# Editing a minibinder against an Alicyclobacillus monooxygenase

The target was the antibiotic biosynthesis monooxygenase from Alicyclobacillus.

Target sequence: MIIVHARVQCKPDKREALLSLVKGLIEATRTENGCLSYRFYEDTEVQNDFLFVEQWETKEHLDTHSKQPAFMKFQEQAPALITSLDIQSYEVHS

Starting binder sequence: QPLRNIDVEALFDDPLYAEPRRLVFEYFREELGLGDSVDPDNLSPEDRADFRSYFAILFQLAMYAFPANMSPEEKREVMRASLQ

Predicted structure:
């Protein structure tokens, strides 16, 4: 099992655009083979601070996800909406 | 066991990444509506900081599905390929 944490800082005036983009990404991603969990959280104390929390069955499923149209759209559009991105992944045996 | 650990700020100034950095600048210039003749080596401090952030974000996305133990040359190639 692969766990992914992606921390996102949003530009102050881009919150709605980011949430709209992410909504489409989540809807598409939840239908993908090997997607066990895919959620986007907002920090209650740090403004414009968000976290993706993802669980994937295999590394191969994660690789396939990175090639899907919804991920590629995020890759194209997110850099204009956010000020930072920090992605960490972990292999976990269950 | 972590799959990745990347110091993106160190990569931005590394000559090894000059080609990926140039390719990213083309996207950055277009996105911000900068002129076609803008010199990436002569940006205002604010524009340079924004360019660095843009590079870091694209690098993180490029490395999303890749192992943490890649060589600098392999990381450069992954980054370059993601921009094609």
């Amino acid at each position: 099992m692969i766990i992914v944490h992606a921390r996102v800082q949003c530009k102050p005036d881009k919150r709605e655009a980011l949430l709209s983009l992410v909504k489409g990404l989540i809807e598409a991603t939840r239908t993908e083979n090997g997607c066990l969990s895919y959620r986007f959280y907002e920090d209650t104390e740090v403004q414009n601070d968000f976290l993706f929390v993802e669980q994937w069955e295999t590394k191969e499923h994660l690789d396939t996800h990175s090639k899907q149209p919804a991920f590629m759209k995020f890759q194209e559009q997110a850099p204009a909406l956010i000020t930072s991105l920090d992605i960490q992944s972990y292999e976990v045996h269950s | 066991q972590p799959l990745r650990n990347i110091d993106v700020e160190a990569l931005f100034d590394d000559p090894l990444y000059a080609e990926p950095r140039r390719l990213v600048f083309e996207y950055f210039r277009e996105e911000l509506g900068l002129g076609d003749s803008v010199d990436p080596d002569n940006l205002s401090p604010e524009d340079r900081a924004d360019f660095r952030s843009y590079f870091a974000i694209l690098f993180q996305l490029a490395m999303y599905a890749f192992p943490a133990n890649m060589s600098p040359e392999e990381k450069r190639e992954v980054m370059r390929a993601s921009l094609q």

All structures and binding changes here were predicted by a model that assessed each variant's interface, and none was measured.

## The binder's periphery and N-terminal loop

We begin with Y17F, which left predicted binding unchanged. This binder loop position made no lasting contact with the target as either tyrosine or phenylalanine, so removing the hydroxyl presumably cost the interface nothing. The starting sequence remained the working design.

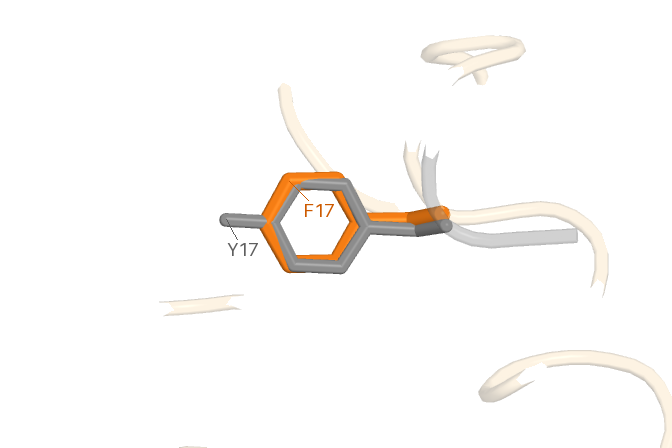
Y17F is shown with the old side chain in gray and the new in orange, while target residues, blue in these close-ups, are too distant to appear. Throughout, dashed lines are the polar contacts of just the one model drawn; the description keeps to bonds found in a majority of the models.

E30R ranked better and became the working design. Neither residue engaged the target from this spot in the binder's second helix, so the charge reversal probably acted indirectly. Binder S53 gained a hydrogen bond to the backbone of target T83, and binder L61 met target F71, while the binder's N-terminal loop lost contacts with target I87, Y90 and E91.

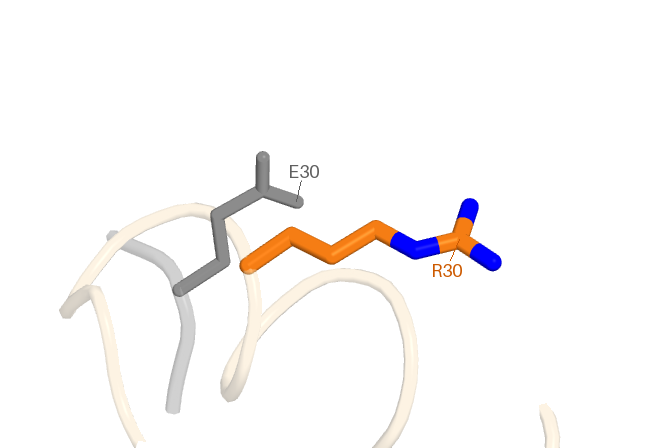
E30R is shown with no target residue near enough to draw.

With R4N, predicted affinity was far lower, and the edit was dropped. The arginine had only grazed target Q88, and the asparagine brushed I87, Q88 and S89, which hardly explains the loss. Elsewhere, binder S53 lost its bond to target T83 and binder Y64 shifted from target E54 toward V4, suggesting a wider change in how the binder sat.

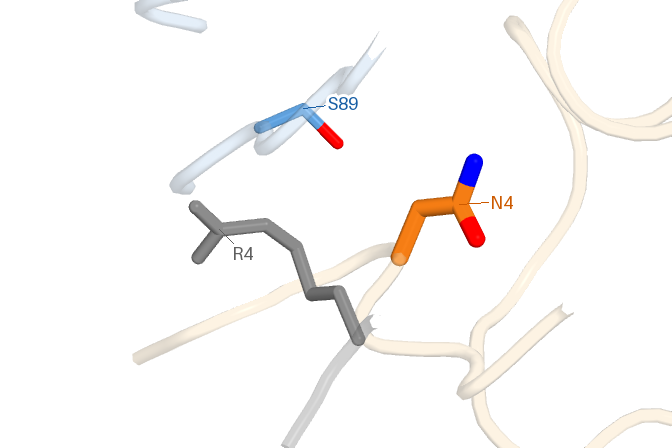
R4N is shown near target S89, with the old binder laid onto the new pose.

## The third helix and the loop after it

Q60G+L61F+P67I was strongly disfavored by the calculation. Binder Q60 had lain against target L85 and I87 and hydrogen-bonded to the I87 backbone. Binder L61 had nestled among target F71, F74, Q75 and L85, while binder P67 only skimmed target K59. The model could not place this variant reliably, leaving no new contacts to read. Glycine removes the bonding side chain and tends to loosen a helix, and phenylalanine may crowd the leucine's site, but neither effect was isolated.

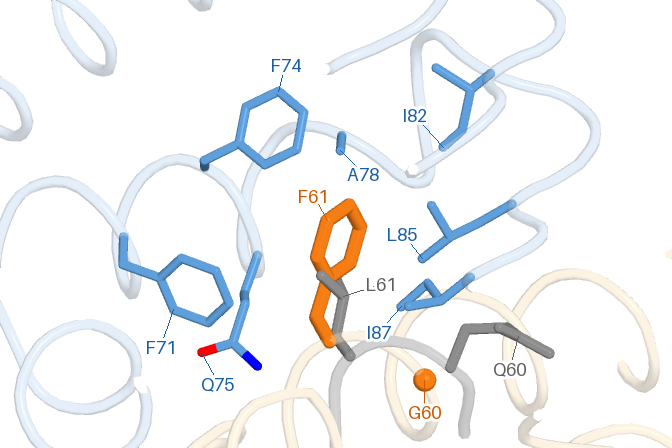
L61F and Q60G are shown with target residues including F71, F74, Q75, L85 and I87.

Y64L weakened predicted binding. The binder's tyrosine had hydrogen-bonded to target E54 and rested against E54, L62, H65, S66, F71 and I87. Leucine retained only the hydrophobic partners, L62, F71 and I87. This part of the target mixes greasy and polar groups, and an aromatic ring tipped with a hydroxyl appears to serve both.

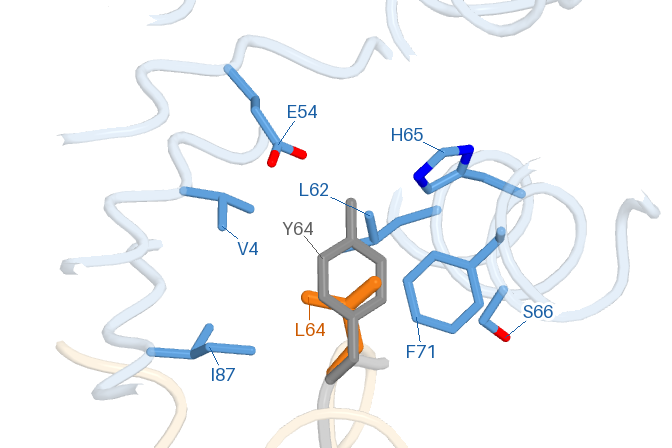
Y64L is shown among target V4, E54, L62, H65, S66, F71 and I87.

One residue along, A65W ranked far worse. The alanine had sat against target L62 and D63, with its backbone hydrogen-bonded to target K59. Tryptophan touched all three but lost that bond, and neighboring binder Y64 moved from target E54 toward V4. The large ring probably kept the loop from settling closely.

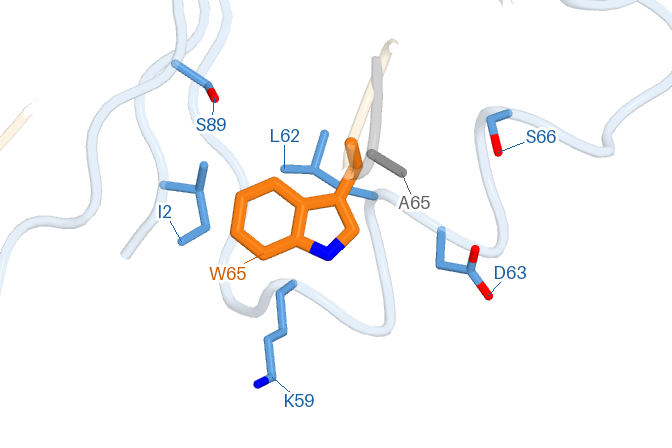
A65W is shown with target residues including K59, L62, D63 and S66.

For L58E+Q60H, predicted binding was greatly reduced. Binder L58 had covered target Q75 and P79, and binder Q60 had supplied the bond to the target's I87 backbone. No dependable complex emerged. A carboxylate is a poor partner for a proline ring, and histidine may not reproduce glutamine's reach, so either edit could have contributed.

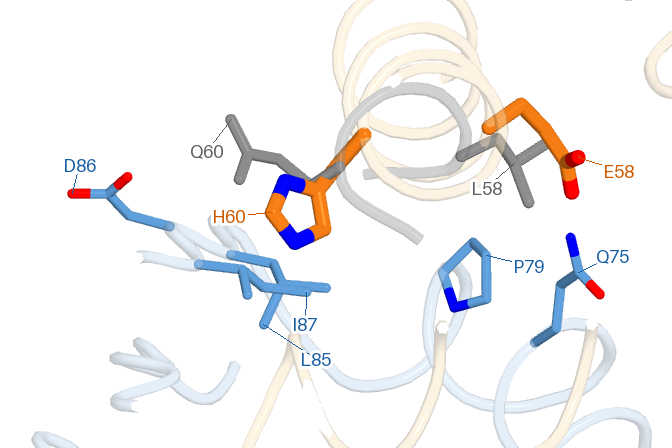
Q60H and L58E are laid onto the earlier design's pose, near target Q75, P79, L85, D86 and I87.

The calculation heavily disfavored I57Q+Q60L+L61I, and the binder's placement was uncertain. Binder I57 had contacted target P79, I82, S84 and L85, a largely nonpolar patch. Together the edits put a polar amide at that position, removed the hydrogen-bonding group at binder position 60, and changed the branching of the residue that had faced target F71 and F74. Their separate costs remained unknown.

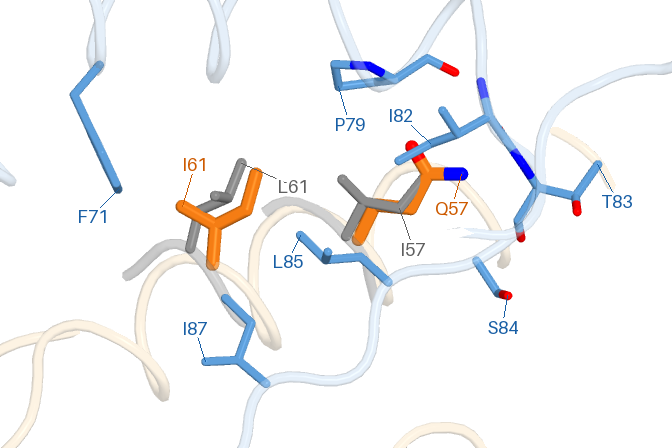
I57Q and L61I are laid onto the earlier design's pose, with target residues including F71, P79, I82, L85 and I87.

Predicted binding was also much weaker with Q60K+L61F+P67L, for which the model found no trustworthy arrangement. The edits replaced the binder's partners for target L85 and I87 and for the F71 and F74 patch, along with the proline near target K59. Both variants containing L61F had fared badly, consistent with limited room, but both had also altered binder positions 60 and 67. The working design still carried only E30R.

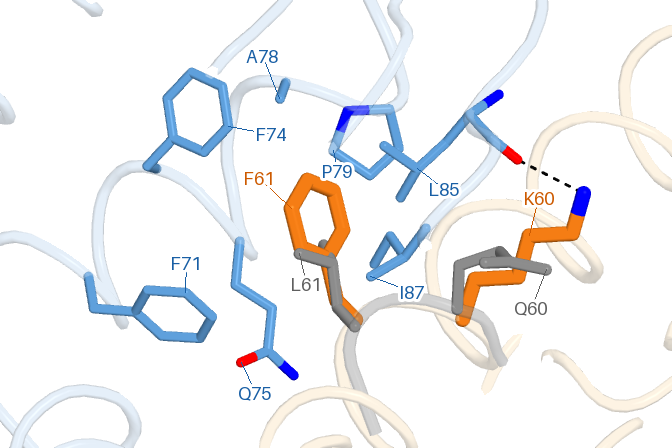
L61F and Q60K are shown with target residues including F71, F74, Q75, L85 and I87.

## The loops at either end of the interface

L3F+I6V+A65S improved predicted binding, and all three edits entered the working design. Binder S65 kept the alanine's backbone bond to target K59 and its contacts with L62 and D63, then added a hydrogen bond to D63. A small hydroxyl plausibly suited that aspartate without the bulk of tryptophan. Binder F3 lay against target S89 and formed a backbone-to-backbone bond with it, where the leucine had by then lost its hold. Binder position 6 stayed clear of the target, and binder N5 gained a bond to the target's I87 backbone. No single edit could be given the credit.

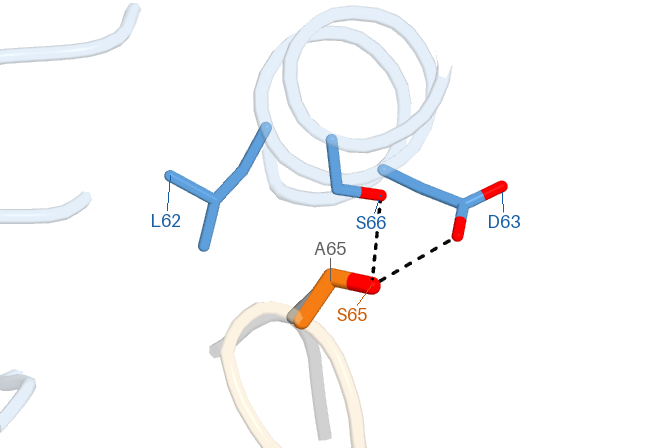
A65S is shown beside target L62, D63 and S66.

Q1L+E31N ranked about the same and was not adopted. Binder position 1 lost a backbone bond to target E91, while position 31 went from no persistent contact to a light touch on target E76. Binder N5 lost its bond to target I87, and binder S82 gained one through its backbone to target Q75. These changes may have been minor, or may have offset each other.

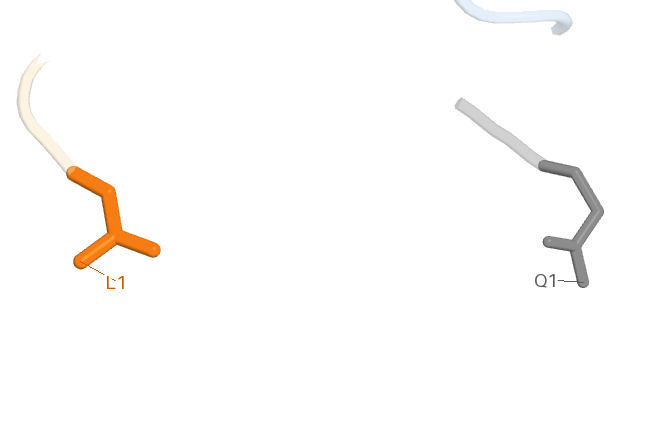
Q1L is shown with the old binder laid onto the new pose and no target residue within drawing range.

Predicted affinity was lower for F3N+F66W. Asparagine at binder position 3 gave up both the side-chain contact and the backbone bond with target S89. Tryptophan at binder position 66 only grazed target K59, as phenylalanine had. Release of the N-terminal loop was the more visible change, though the paired edits left the cause open.

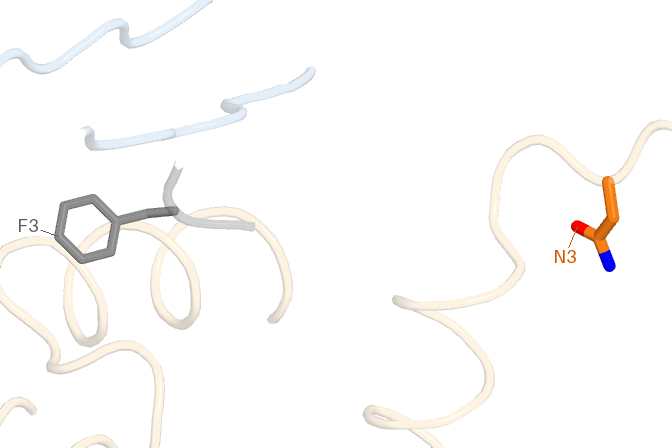
F3N is shown with the old binder laid onto the new pose and no target residue close enough to include.

## The face toward target Q75, P79 and L85

Q1H+L58R+S82G ranked worse than the working design. Binder R58 still reached target P79 but lacked the leucine's contact with Q75. Binder H1 lost the backbone bond to target E91, and G82 lost the serine's faint contact with target Q75. Hydrogen bonds from binder N5, Y27 and S53 to the backbones of target I87, E76 and T83 also disappeared. A long, charged residue may have fitted poorly at position 58, although it was one edit of three.

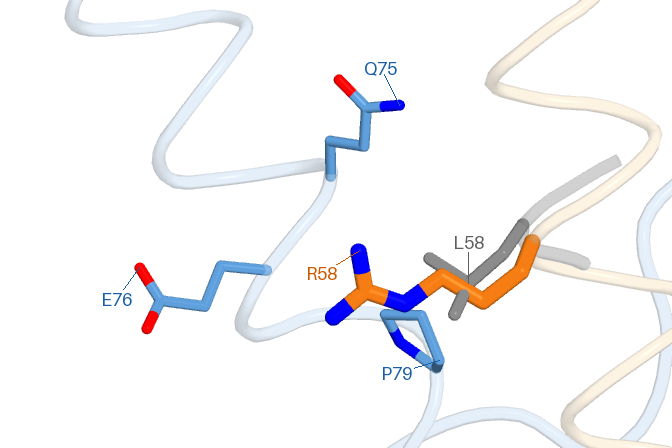
L58R is shown near target Q75, E76 and P79.

With Y54F+L61K+S82L, predicted binding fell sharply, and the model could not settle on a pose. Binder Y54 had leaned on target P79, binder L61 on target F74, Q75 and L85, and binder S82 lightly on target Q75. Putting a charged lysine into the leucine's hydrophobic surroundings was the likeliest problem on chemical grounds, but it was not tested alone.

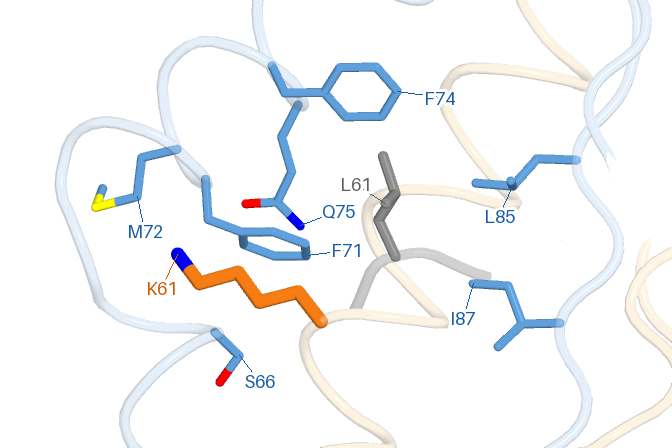
L61K is shown among target residues including F71, F74, Q75, L85 and I87.

L58S on its own was disfavored by the calculation. Serine lost the leucine's contact with target Q75 and scarcely reached P79. Binder I57 and L61 picked up contacts with target T83 and P79, respectively, but binder N5, Y27 and S53 lost their bonds to the target backbone. This single edit suggested that position 58 needed nonpolar bulk, a reading that also fitted the glutamate and arginine variants.

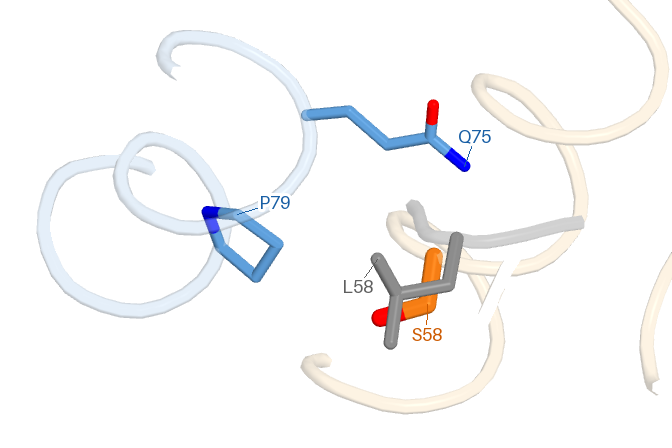
L58S is shown next to target Q75 and P79.

Q60K+L61V reduced predicted binding. Binder K60 hydrogen-bonded to the backbone of target L85 instead of I87 and no longer lay against I87. The shorter V61 touched target F71, F74 and Q75 but lost L85. Despite a few new contacts elsewhere, binder Y27 came away from target E76 and binder Y64 from target S66. The original glutamine and leucine seemed to span this surface better as a pair, and both stayed.

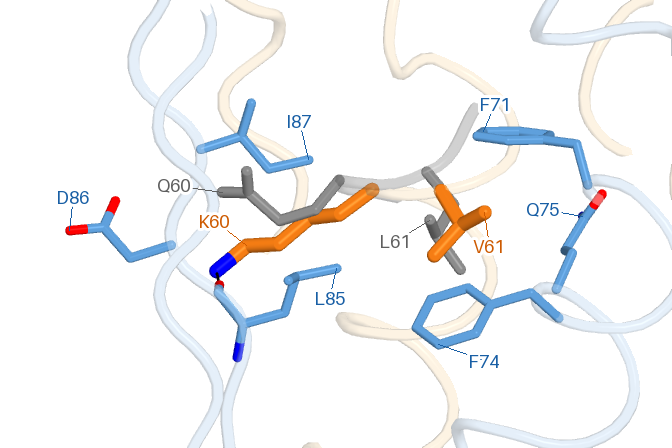
L61V and Q60K are shown with target F71, F74, Q75, L85, D86 and I87.

## The N-terminus and the loop near target K59

Q1I made no appreciable difference to predicted affinity and was set aside. The binder's first residue exchanged its backbone bond with target E91 for a glancing contact with target S89, and binder N5 lost its bond to target I87. Neither bond appeared to matter much.

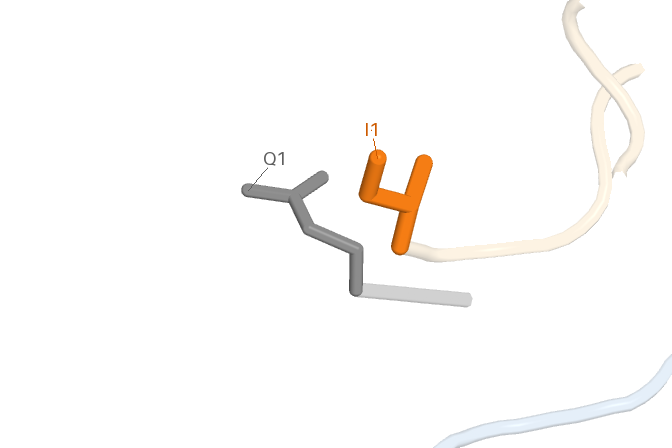
Q1I is shown with no target residue near enough to appear.

Predicted binding was stronger with F66Q+M70L, and both edits were kept. Binder position 66 only skimmed target K59 before and after, position 70 held no contact in either form, and binder N5 lost its bond to target I87. The contacts did not explain the gain.

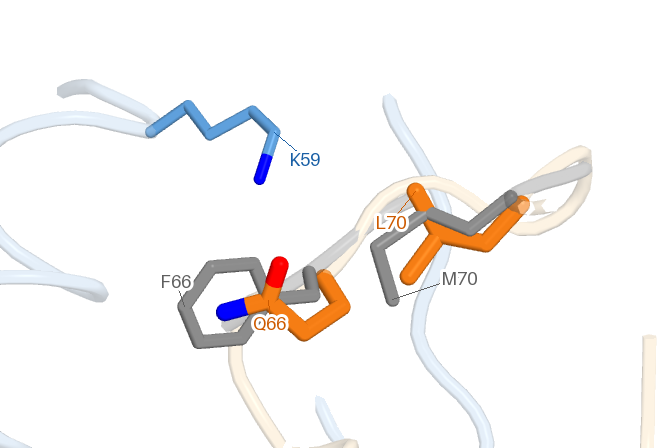
F66Q and M70L are shown with target K59.

## The interface as a whole

That variant was the best overall, carrying L3F+I6V+E30R+A65S+F66Q+M70L. It ranked far better than the start, and its interface was predicted with confidence.

Final binder sequence: QPFRNVDVEALFDDPLYAEPRRLVFEYFRRELGLGDSVDPDNLSPEDRADFRSYFAILFQLAMYSQPANLSPEEKREVMRASLQ

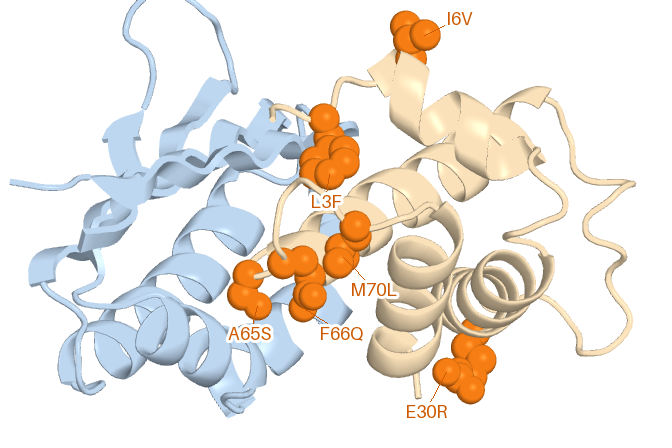
The whole final complex is shown with the target in pale blue, the binder in pale orange, and side chains that differ from the start as orange spheres.

The predictions favored keeping the binding face of the third helix intact. Binder Y54, I57, L58 and L61 supplied hydrophobic side chains for the target surface around F71, F74, Q75, P79, I82 and L85. Binder Q60 paired contact with target L85 and I87 with a hydrogen bond to the I87 backbone, and Y64 offered a broad ring plus a hydroxyl for target E54. Single edits supported L58 and Y64, whereas the case for the others rested on contacts and combined edits.

Around that core, the favored design had a small polar residue, S65, beside target K59 and D63. Binder Y27 and S53 bonded to the backbones of target E76 and T83, binder D50 formed a salt bridge with target K11, and the backbone of binder S82 bonded to target Q75. The binder's first residue tolerated change, but R4 was best left alone despite its sparse contacts.

The predictions argued against a bulky residue at binder position 65, the loss of tyrosine at 64, small or charged replacements for L58, and combinations that disturbed Q60 or L61. They favored a hydrophobic center with glutamine and hydroxyl groups placed to meet the target's backbone and acidic side chains.